User: The target is a bacterial DUF2283 domain-containing protein: MRVRFDQEADALYVRLDESPVVESEEIRPGVVLDLDQRGEIIGIEMLRIGQRLPTAELKRMEFHLE

The starting binder is an antibody Fv: VH: QVQLVQSGAEVKKPGSSVKVSCKASGGSLSTSDISWVRQAPGQGLEWMGWIDLFIGDKNYAQKFQGRVIITADESSNTAYMELNSLKSEDTAVYYCAKGRGFKYSNGKLVLDEDSFIWGQGTMVTVSS VL: DIVLTQTPLSLPVSLGDQASISCRSSQSFVGSLGNTFLHWYLQKPGQSPKLLIYKVSNRLSGVPDRFSGSGSGTDFTLKISRVEAEDLGVYFCSQEDRSQTVTFGAGTKLELK

A model of the two together, with the target as the first chain:
């Protein structure tokens, strides 16, 4: 899994798998799911992320295993 | 076959608060958004706000800012809407609605086919 | 805030007629990838609203192909090619914009003449 903040674009990219992206679907304004040939989600793109999580400080991430 | 089952009808006095629950069965809320929409008798639909359970983001309609609180409890698979300082004009049917989401299937994320589902509605009557 | 104006507010029809419902927005709300989150719902008496069409033209699974959505910019249309009795009720358009707010049109009642 790769996570990238693009500060200039105000976007968060999450890549779950390196398979080729065949199709993308924007399910809500600024939330895009990247799909492979089987329809499996291999990437998540969150646009305008600073407007969604203004208090989150995009340089801090916590991973919780439940 | 996801279903959203809401709590029962309530009769409230002006100035009090109401908290409506919306429990998902047959699927999970954890990767979806939940909206709350109300409909006064004989009137149209009025969006109140939503919560995105994937990142925890919330947004409220300006009309309800400061009076509405939308929360969720993932362990009970239940979303909540609390409306404070009730007035007679808050008499309405309150709906929860699940938007487009994703789920785990065999260790992989896929689009959730059980999207765009509405609860049965909860009548809230505010009378003196 | 985006205002959605539906016309007509009441649409009397005979079964088998074509019906056309307009939804006009106060401003464009095209997203970053060119998507317009304009949706159409049907609410039958005593029922919750049900989504028919999302993102302007995409029919939900199980929605008959006599329903079609179209439009761009600020002007959107729902068409029913042959009205059937189960199509009667109130139709709402809705929008979701970049600020993640949702608004609804006032509704169009499709009813028998």
């Amino acid at each position: 899994m790769r996570v990238r903040f693009d500060q200039e674009a105000d976007a968060l990219y999450v890549r779950l798998d390196e398979s080729p992206v065949v199709e993308s679907e924007e399910i809500r304004p600024g939330v895009v799911l990247d799909l492979d040939q089987r329809g499996e989600i291999i990437g998540i793109e969150m646009l305008r992320i600073g407007q969604r999580l203004p208090t989150a400080e995009l340089k801090r991430m916590e991973f919780h295993l439940e | 076959q996801v279903q959203l089952v809401q709590s029962g009808a309530e009769v409230k006095k002006p100035g009090s608060s109401v908290k409506v629950s919306c429990k998902a069965s047959g699927g999970s809320l954890s990767t979806s958004d939940i909206s709350w929409v109300r409909q006064a008798p004989g009137q149209g639909l009025e969006w109140m706000g939503w919560i995105d359970l994937f990142i925890g983001d919330k947004n409220y309609a300006q009309k309800f800012q400061g009076r509405v609180i939308i929360t969720a409890d993932e362990s009970s698979n239940t979303a909540y809407m609390e409306l404070n300082s009730l007035k007679s004009e808050d008499t309405a049917v309150y709906y929860c609605a699940k938007g487009r989401g994703f789920k785990y299937s065999n260790g992989k994320l896929v689009l959730d086919e059980d999207s765009f589902i509405w609860g049965q509605g909860t009548m809230v009557t505010v009378s003196s | 805030d985006i205002v959605l104006t539906q016309t007509p507010l009441s649409l009397p029809v005979s079964l088998g007629d074509q019906a056309s419902i307009s939804c006009r927005s106060s401003q464009s709300f095209v997203g970053s990838l060119g998507n317009t989150f304009l949706h159409w719902y049907l609410q039958k008496p005593g029922q919750s609203p049900k989504l028919l069409i999302y993102k302007v033209s995409n029919r939900l699974s199980g929605v008959p192909d006599r329903f079609s959505g179209s439009g761009s910019g600020t002007d959107f249309t729902l068409k029913i090619s042959r009205v059937e009795a189960e199509d009667l009720g109130v139709y709402f358009c809705s929008q979701e914009d970049r600020s993640q707010t949702v608004t609804f049109g006032a509704g169009t009642k499709l009813e028998l003449k």

Where do they meet?

Expert: Mostly along the target's strands. With each chain numbered sequentially, VH loops cover a hydrophobic patch including target Leu33, Ile41, Ile44 and Met46. VL Phe37 lies along target Glu26 to Pro29, while VH Asp33 and Asp52 form salt bridges with target Arg28. Target Arg48 and Arg52 add more positive charge. All structures and binding effects here are computed estimates that experiments would have to confirm.

User: What happens in the first step, VH F54Y with VL E96K/R98M?

Expert: It is predicted to be deleterious. Originally, VH Phe54 rests on target Ile44 and Met46, VL Glu96 on target Pro29, and VL Arg98 on target Arg48. The variant cannot be placed reliably, so its contacts are unknown, though a hydroxyl may suit the hydrophobic patch poorly.

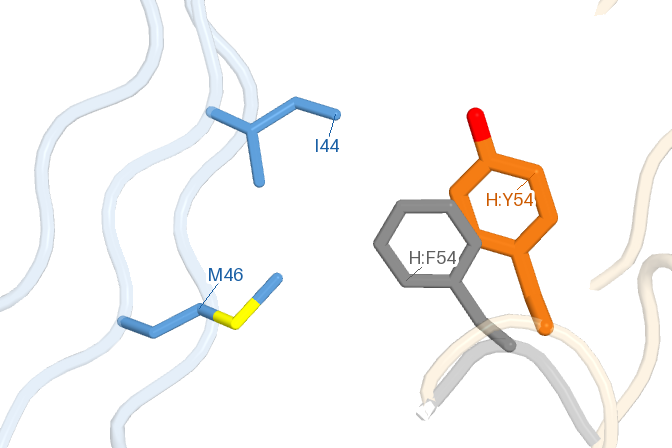
VH F54Y overlaid on the earlier pose by target Ile44 and Met46, with the old side chain gray, the new orange and the target blue. In every panel, a dashed line is a polar contact in that particular model; some don't hold up in repeat predictions, and the text doesn't count them.

User: And VH D57Y/V110H/L111N?

Expert: This is also predicted to be deleterious relative to the start. The original residues touch target Arg52, Glu40 and Leu33, respectively. No dependable arrangement emerges, but polar asparagine is plausibly a poor partner for target Leu33.

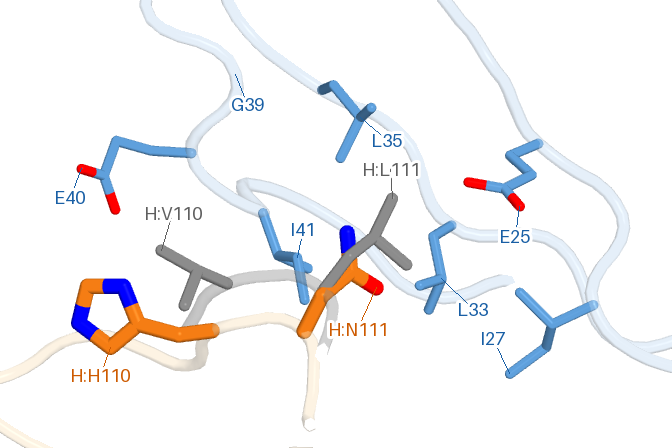
VH L111N/V110H with target Leu33, Glu40 and Ile41.

User: What about VH D33G with VL F37I?

Expert: The pair is predicted to be deleterious, so the start remains the best design so far. The new geometry is uncertain, but glycine cannot keep the salt bridge to target Arg28, and isoleucine may cover target Glu26 to Pro29 less well than a flat ring.

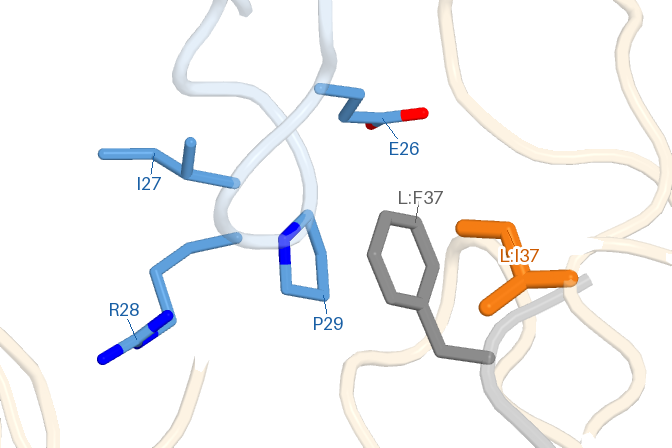
VL F37I with target Glu26, Ile27, Arg28 and Pro29.

User: How does VH F54M/D57Q with VL F37A fare?

Expert: A deleterious effect is predicted, with no trustworthy placement. The step removes rings that cover target Ile44, Met46 and Glu26 to Pro29, plus a negative charge beside target Arg52. Any of these losses could matter.

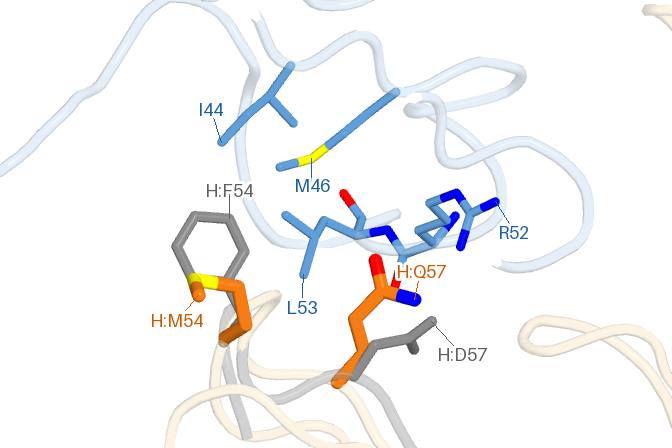
VH F54M/D57Q overlaid on the earlier pose by target Ile44, Met46 and Arg52.

User: What does VH Y104F with VL R98D do?

Expert: It is predicted to be strongly beneficial and becomes the best design so far. VL Arg98 puts a positive charge against target Arg48, whereas Asp98 forms a salt bridge there, despite lying near target Glu26. VH Phe104 packs against target Leu16, where tyrosine has no consistent contact, and VL Leu33 shifts from target Val32 to Glu26 and Leu47. Turning repulsion into attraction probably helps, but neither replacement is tested alone.

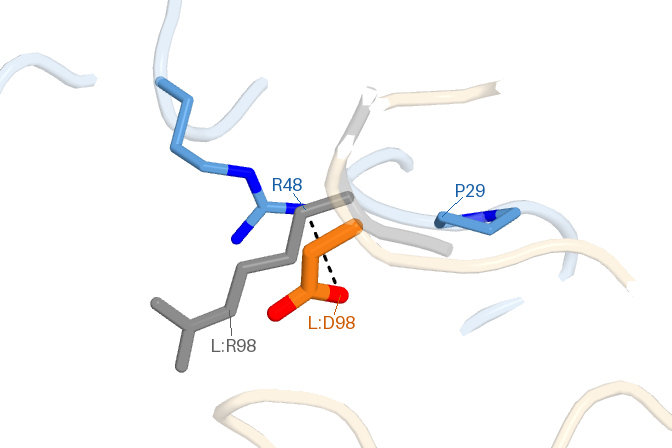
VL R98D with target Pro29 and Arg48.

User: On that background, what about VH D33E/L109F/L111F?

Expert: This step is predicted to be neutral and is not kept. VH Glu33 preserves the salt bridge to target Arg28. VH Phe111 adds target Leu35 and Ile41 to its Leu33 contact, while VH Phe109 keeps target Leu16 and Ile41 but loses Ile44. Gains and losses may cancel.

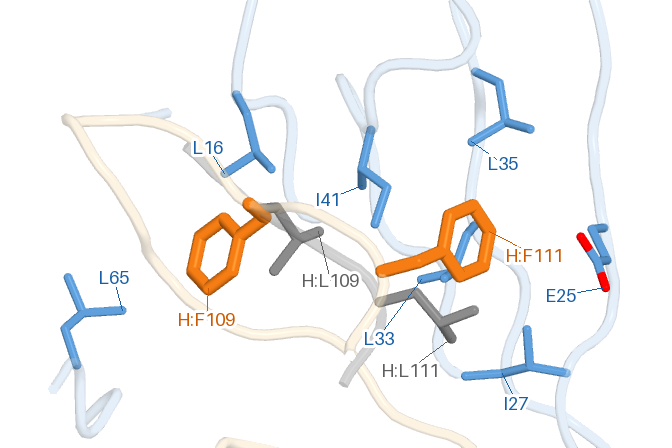
VH L109F/L111F with target Leu16, Leu33, Leu35 and Ile41.

User: And VH I55Q/R100N with VL D98F?

Expert: Together they are predicted to be strongly deleterious, leaving the binding mode unresolved. They remove the charges that pair VH Arg100 with target Glu25 and VL Asp98 with target Arg48. Glutamine may also substitute poorly for VH Ile55 against target Met46, Arg52 and Leu53.

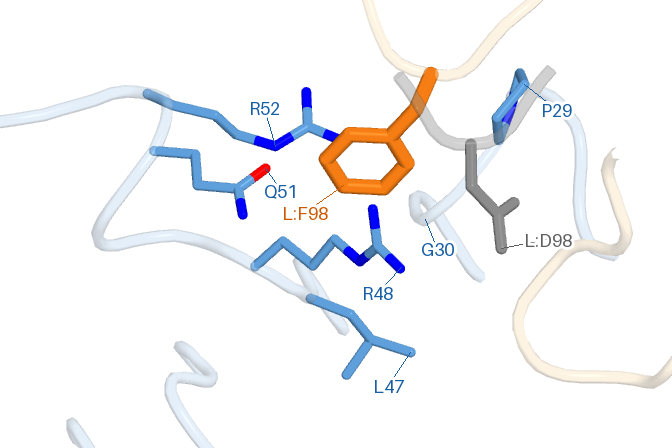
VL D98F with target Pro29, Arg48 and Arg52.

User: What comes of VH G101W with VL F37M?

Expert: That is predicted to be strongly deleterious too. VH Gly101 only grazes target Ile27 and Arg28, but may leave no room for tryptophan, and methionine removes the ring lying on that same stretch. Without a reliable model of the complex, both explanations are tentative.

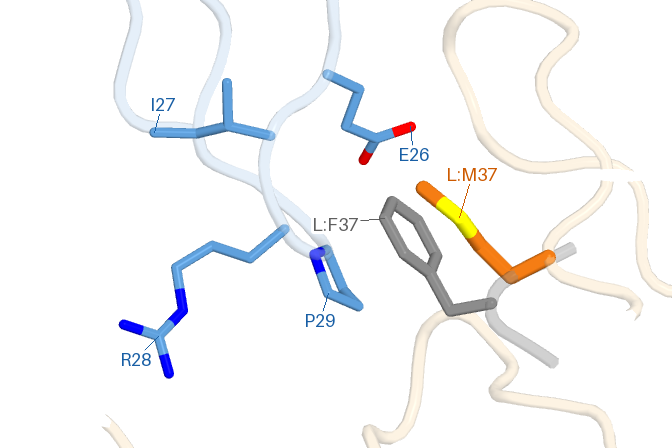
VL F37M with target Glu26 to Pro29.

User: What about VH F54L alone?

Expert: This replacement is predicted to be beneficial and is carried forward. In the best design so far, VH Phe54 touches target Met46; leucine meets target Val31 instead. VH Ile55 also reaches Val31, VH Thr31 gains a backbone hydrogen bond to target Arg28, and VH Arg100 adds packing against target Glu25. A smaller hydrophobic side chain may let the neighboring loops settle closer.

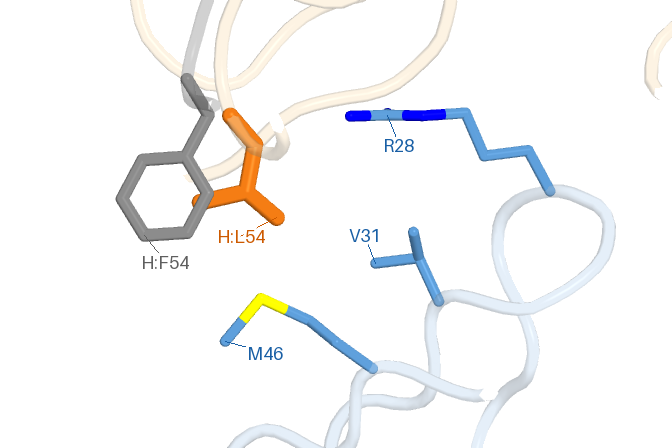
VH F54L with target Arg28, Val31 and Met46.

User: How does VH D33S with VL L33I compare?

Expert: It is predicted to be neutral and is not adopted. VH Ser33 still touches target Arg28 but loses the salt bridge. VL Ile33 retains leucine's contacts with target Glu26 and Leu47, and VL Asn35 gains packing on Glu26. Either that bridge is dispensable here or the packing offsets its loss.

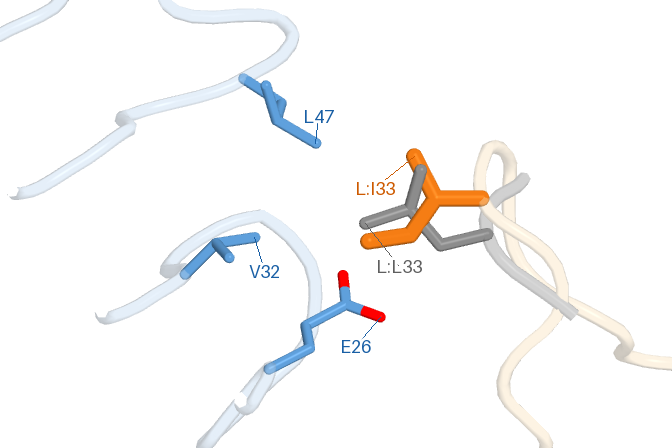
VL L33I with target Glu26, Val32 and Leu47.

User: And VH G56S?

Expert: Serine here is predicted to be deleterious. Like glycine, it only brushes target Leu53. However, VH Asp52 loses a salt bridge with target Arg52, and VH Ile55 loses target Val31 and Leu53. Glycine may permit a loop shape that positions these neighbors.

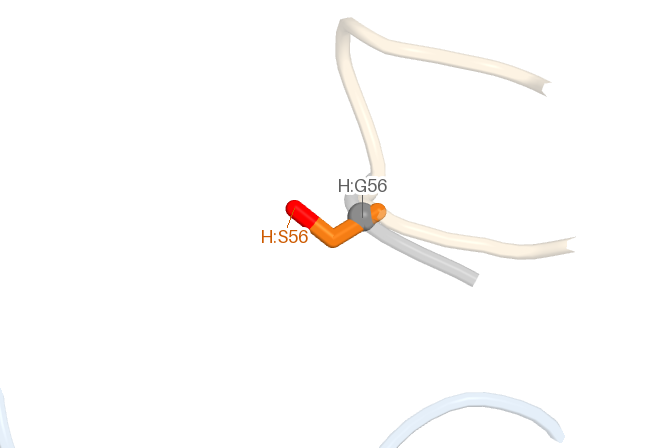
VH G56S, with no target residue close enough to draw.

User: What does VH T31D/D33K/D57E do?

Expert: The combination is predicted to be strongly deleterious, with no settled pose. Beforehand, VH Thr31 and Asp33 engage target Arg28, and VH Asp57 pairs with target Arg52. Lysine could repel Arg28, though the other replacements may contribute.

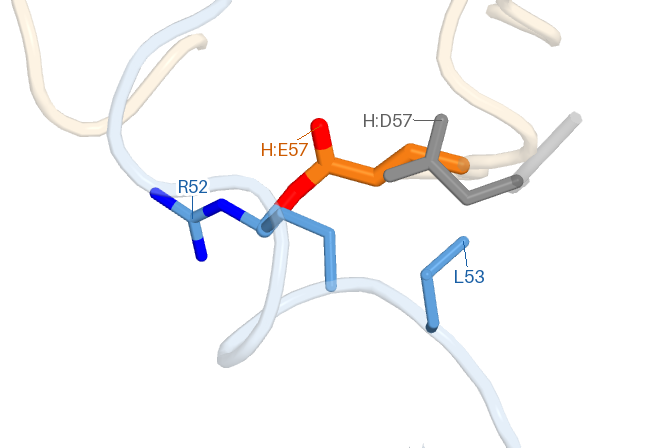
VH D57E with target Arg52 and Leu53.

User: What about VH K58T with VL L33I/Q100G?

Expert: This step is predicted to be beneficial, and all three replacements are kept. Neither residue at VH 58 contacts the target steadily. VL Ile33 keeps target Glu26 and Leu47, and VL Asn35 again gains packing on Glu26. VL Gly100 gives up glutamine's hydrogen bond to the target Pro29 backbone and its contact with Arg52, while VH Ile55 loses target Val31. These contacts do not explain the gain.

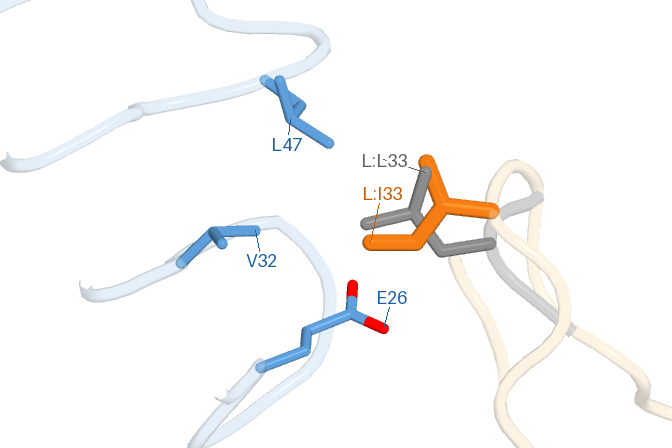
VL L33I beside target Glu26, Val32 and Leu47.

User: How does VH D33S/L53H with VL D98S fare?

Expert: It is predicted to be strongly deleterious. VH Ser33 scarcely reaches target Arg28, and VL Ser98 makes only a backbone hydrogen bond to target Arg48, so both salt bridges disappear. VH 53 has no stable contact either way. VH Asp52 also loses its bridge to target Arg52, and VH Leu54 leaves target Val31. Weaker pairing with all three arginines is a likely cause.

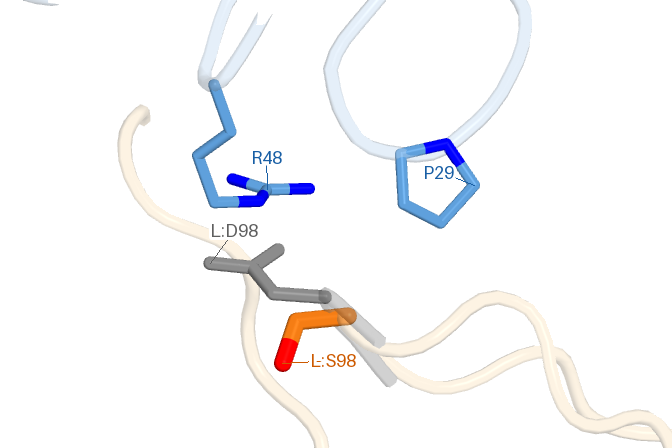
VL D98S with target Pro29 and Arg48.

User: And VH L54I/L109F?

Expert: The pair is predicted to be deleterious. VH Ile54 retains target Val31, while VH Phe109 keeps its packing and backbone hydrogen bond with target Ile41 and adds Leu16. VH Thr31 and Arg100 lose their backbone hydrogen bonds to target Arg28, which may outweigh gains such as a salt bridge from VL Glu96 to that arginine.

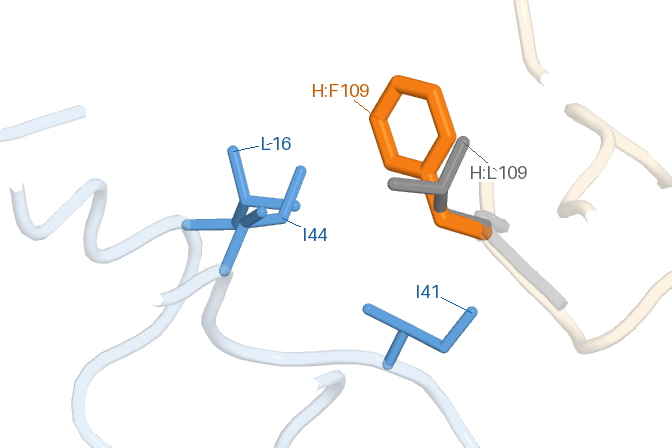
VH L109F with target Leu16, Ile41 and Ile44.

User: Which design is best overall?

Expert: The one carrying VH F54L/K58T/Y104F and VL L33I/R98D/Q100G. Together these are predicted to be strongly beneficial relative to the start, and the interface is modelled with confidence.

Its sequence is: VH: QVQLVQSGAEVKKPGSSVKVSCKASGGSLSTSDISWVRQAPGQGLEWMGWIDLLIGDTNYAQKFQGRVIITADESSNTAYMELNSLKSEDTAVYYCAKGRGFKFSNGKLVLDEDSFIWGQGTMVTVSS VL: DIVLTQTPLSLPVSLGDQASISCRSSQSFVGSIGNTFLHWYLQKPGQSPKLLIYKVSNRLSGVPDRFSGSGSGTDFTLKISRVEAEDLGVYFCSQEDDSGTVTFGAGTKLELK

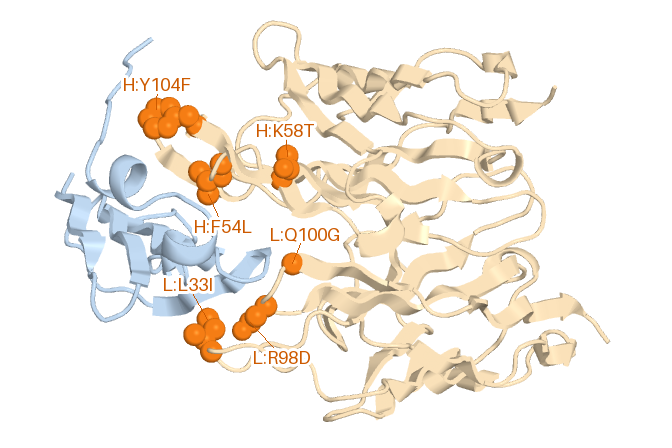
The final complex, with the target pale blue, the binder pale orange and the changed side chains as orange spheres.

User: What does this target want from a binder?

Expert: The predictions favor acidic side chains facing its arginines: VL Asp98 for target Arg48, VH Asp52 and Asp57 for target Arg52, and VH Asp33 and Asp52 for target Arg28, although glutamate and serine at VH 33 each appear in neutral steps. Basic VH Arg100 and VL Lys55 complement target Glu25, as VH Lys108 does Glu40.

They also favor hydrophobic coverage that fits: VH Leu54 on target Val31, VH Ile55 around target Met46, VH Phe102, Leu109 and Leu111 over target Leu33 and Ile41, and aromatic VL Phe37 along target Glu26 to Pro29. Steps adding bulk at VH 109 or 111 bring no predicted gain.

They disfavor serine in place of VH Gly56. On the less direct evidence of combined steps, they also argue against removing the VL Phe37 ring, making the hydrophobic contacts polar, or placing positive charges beside the target's arginines.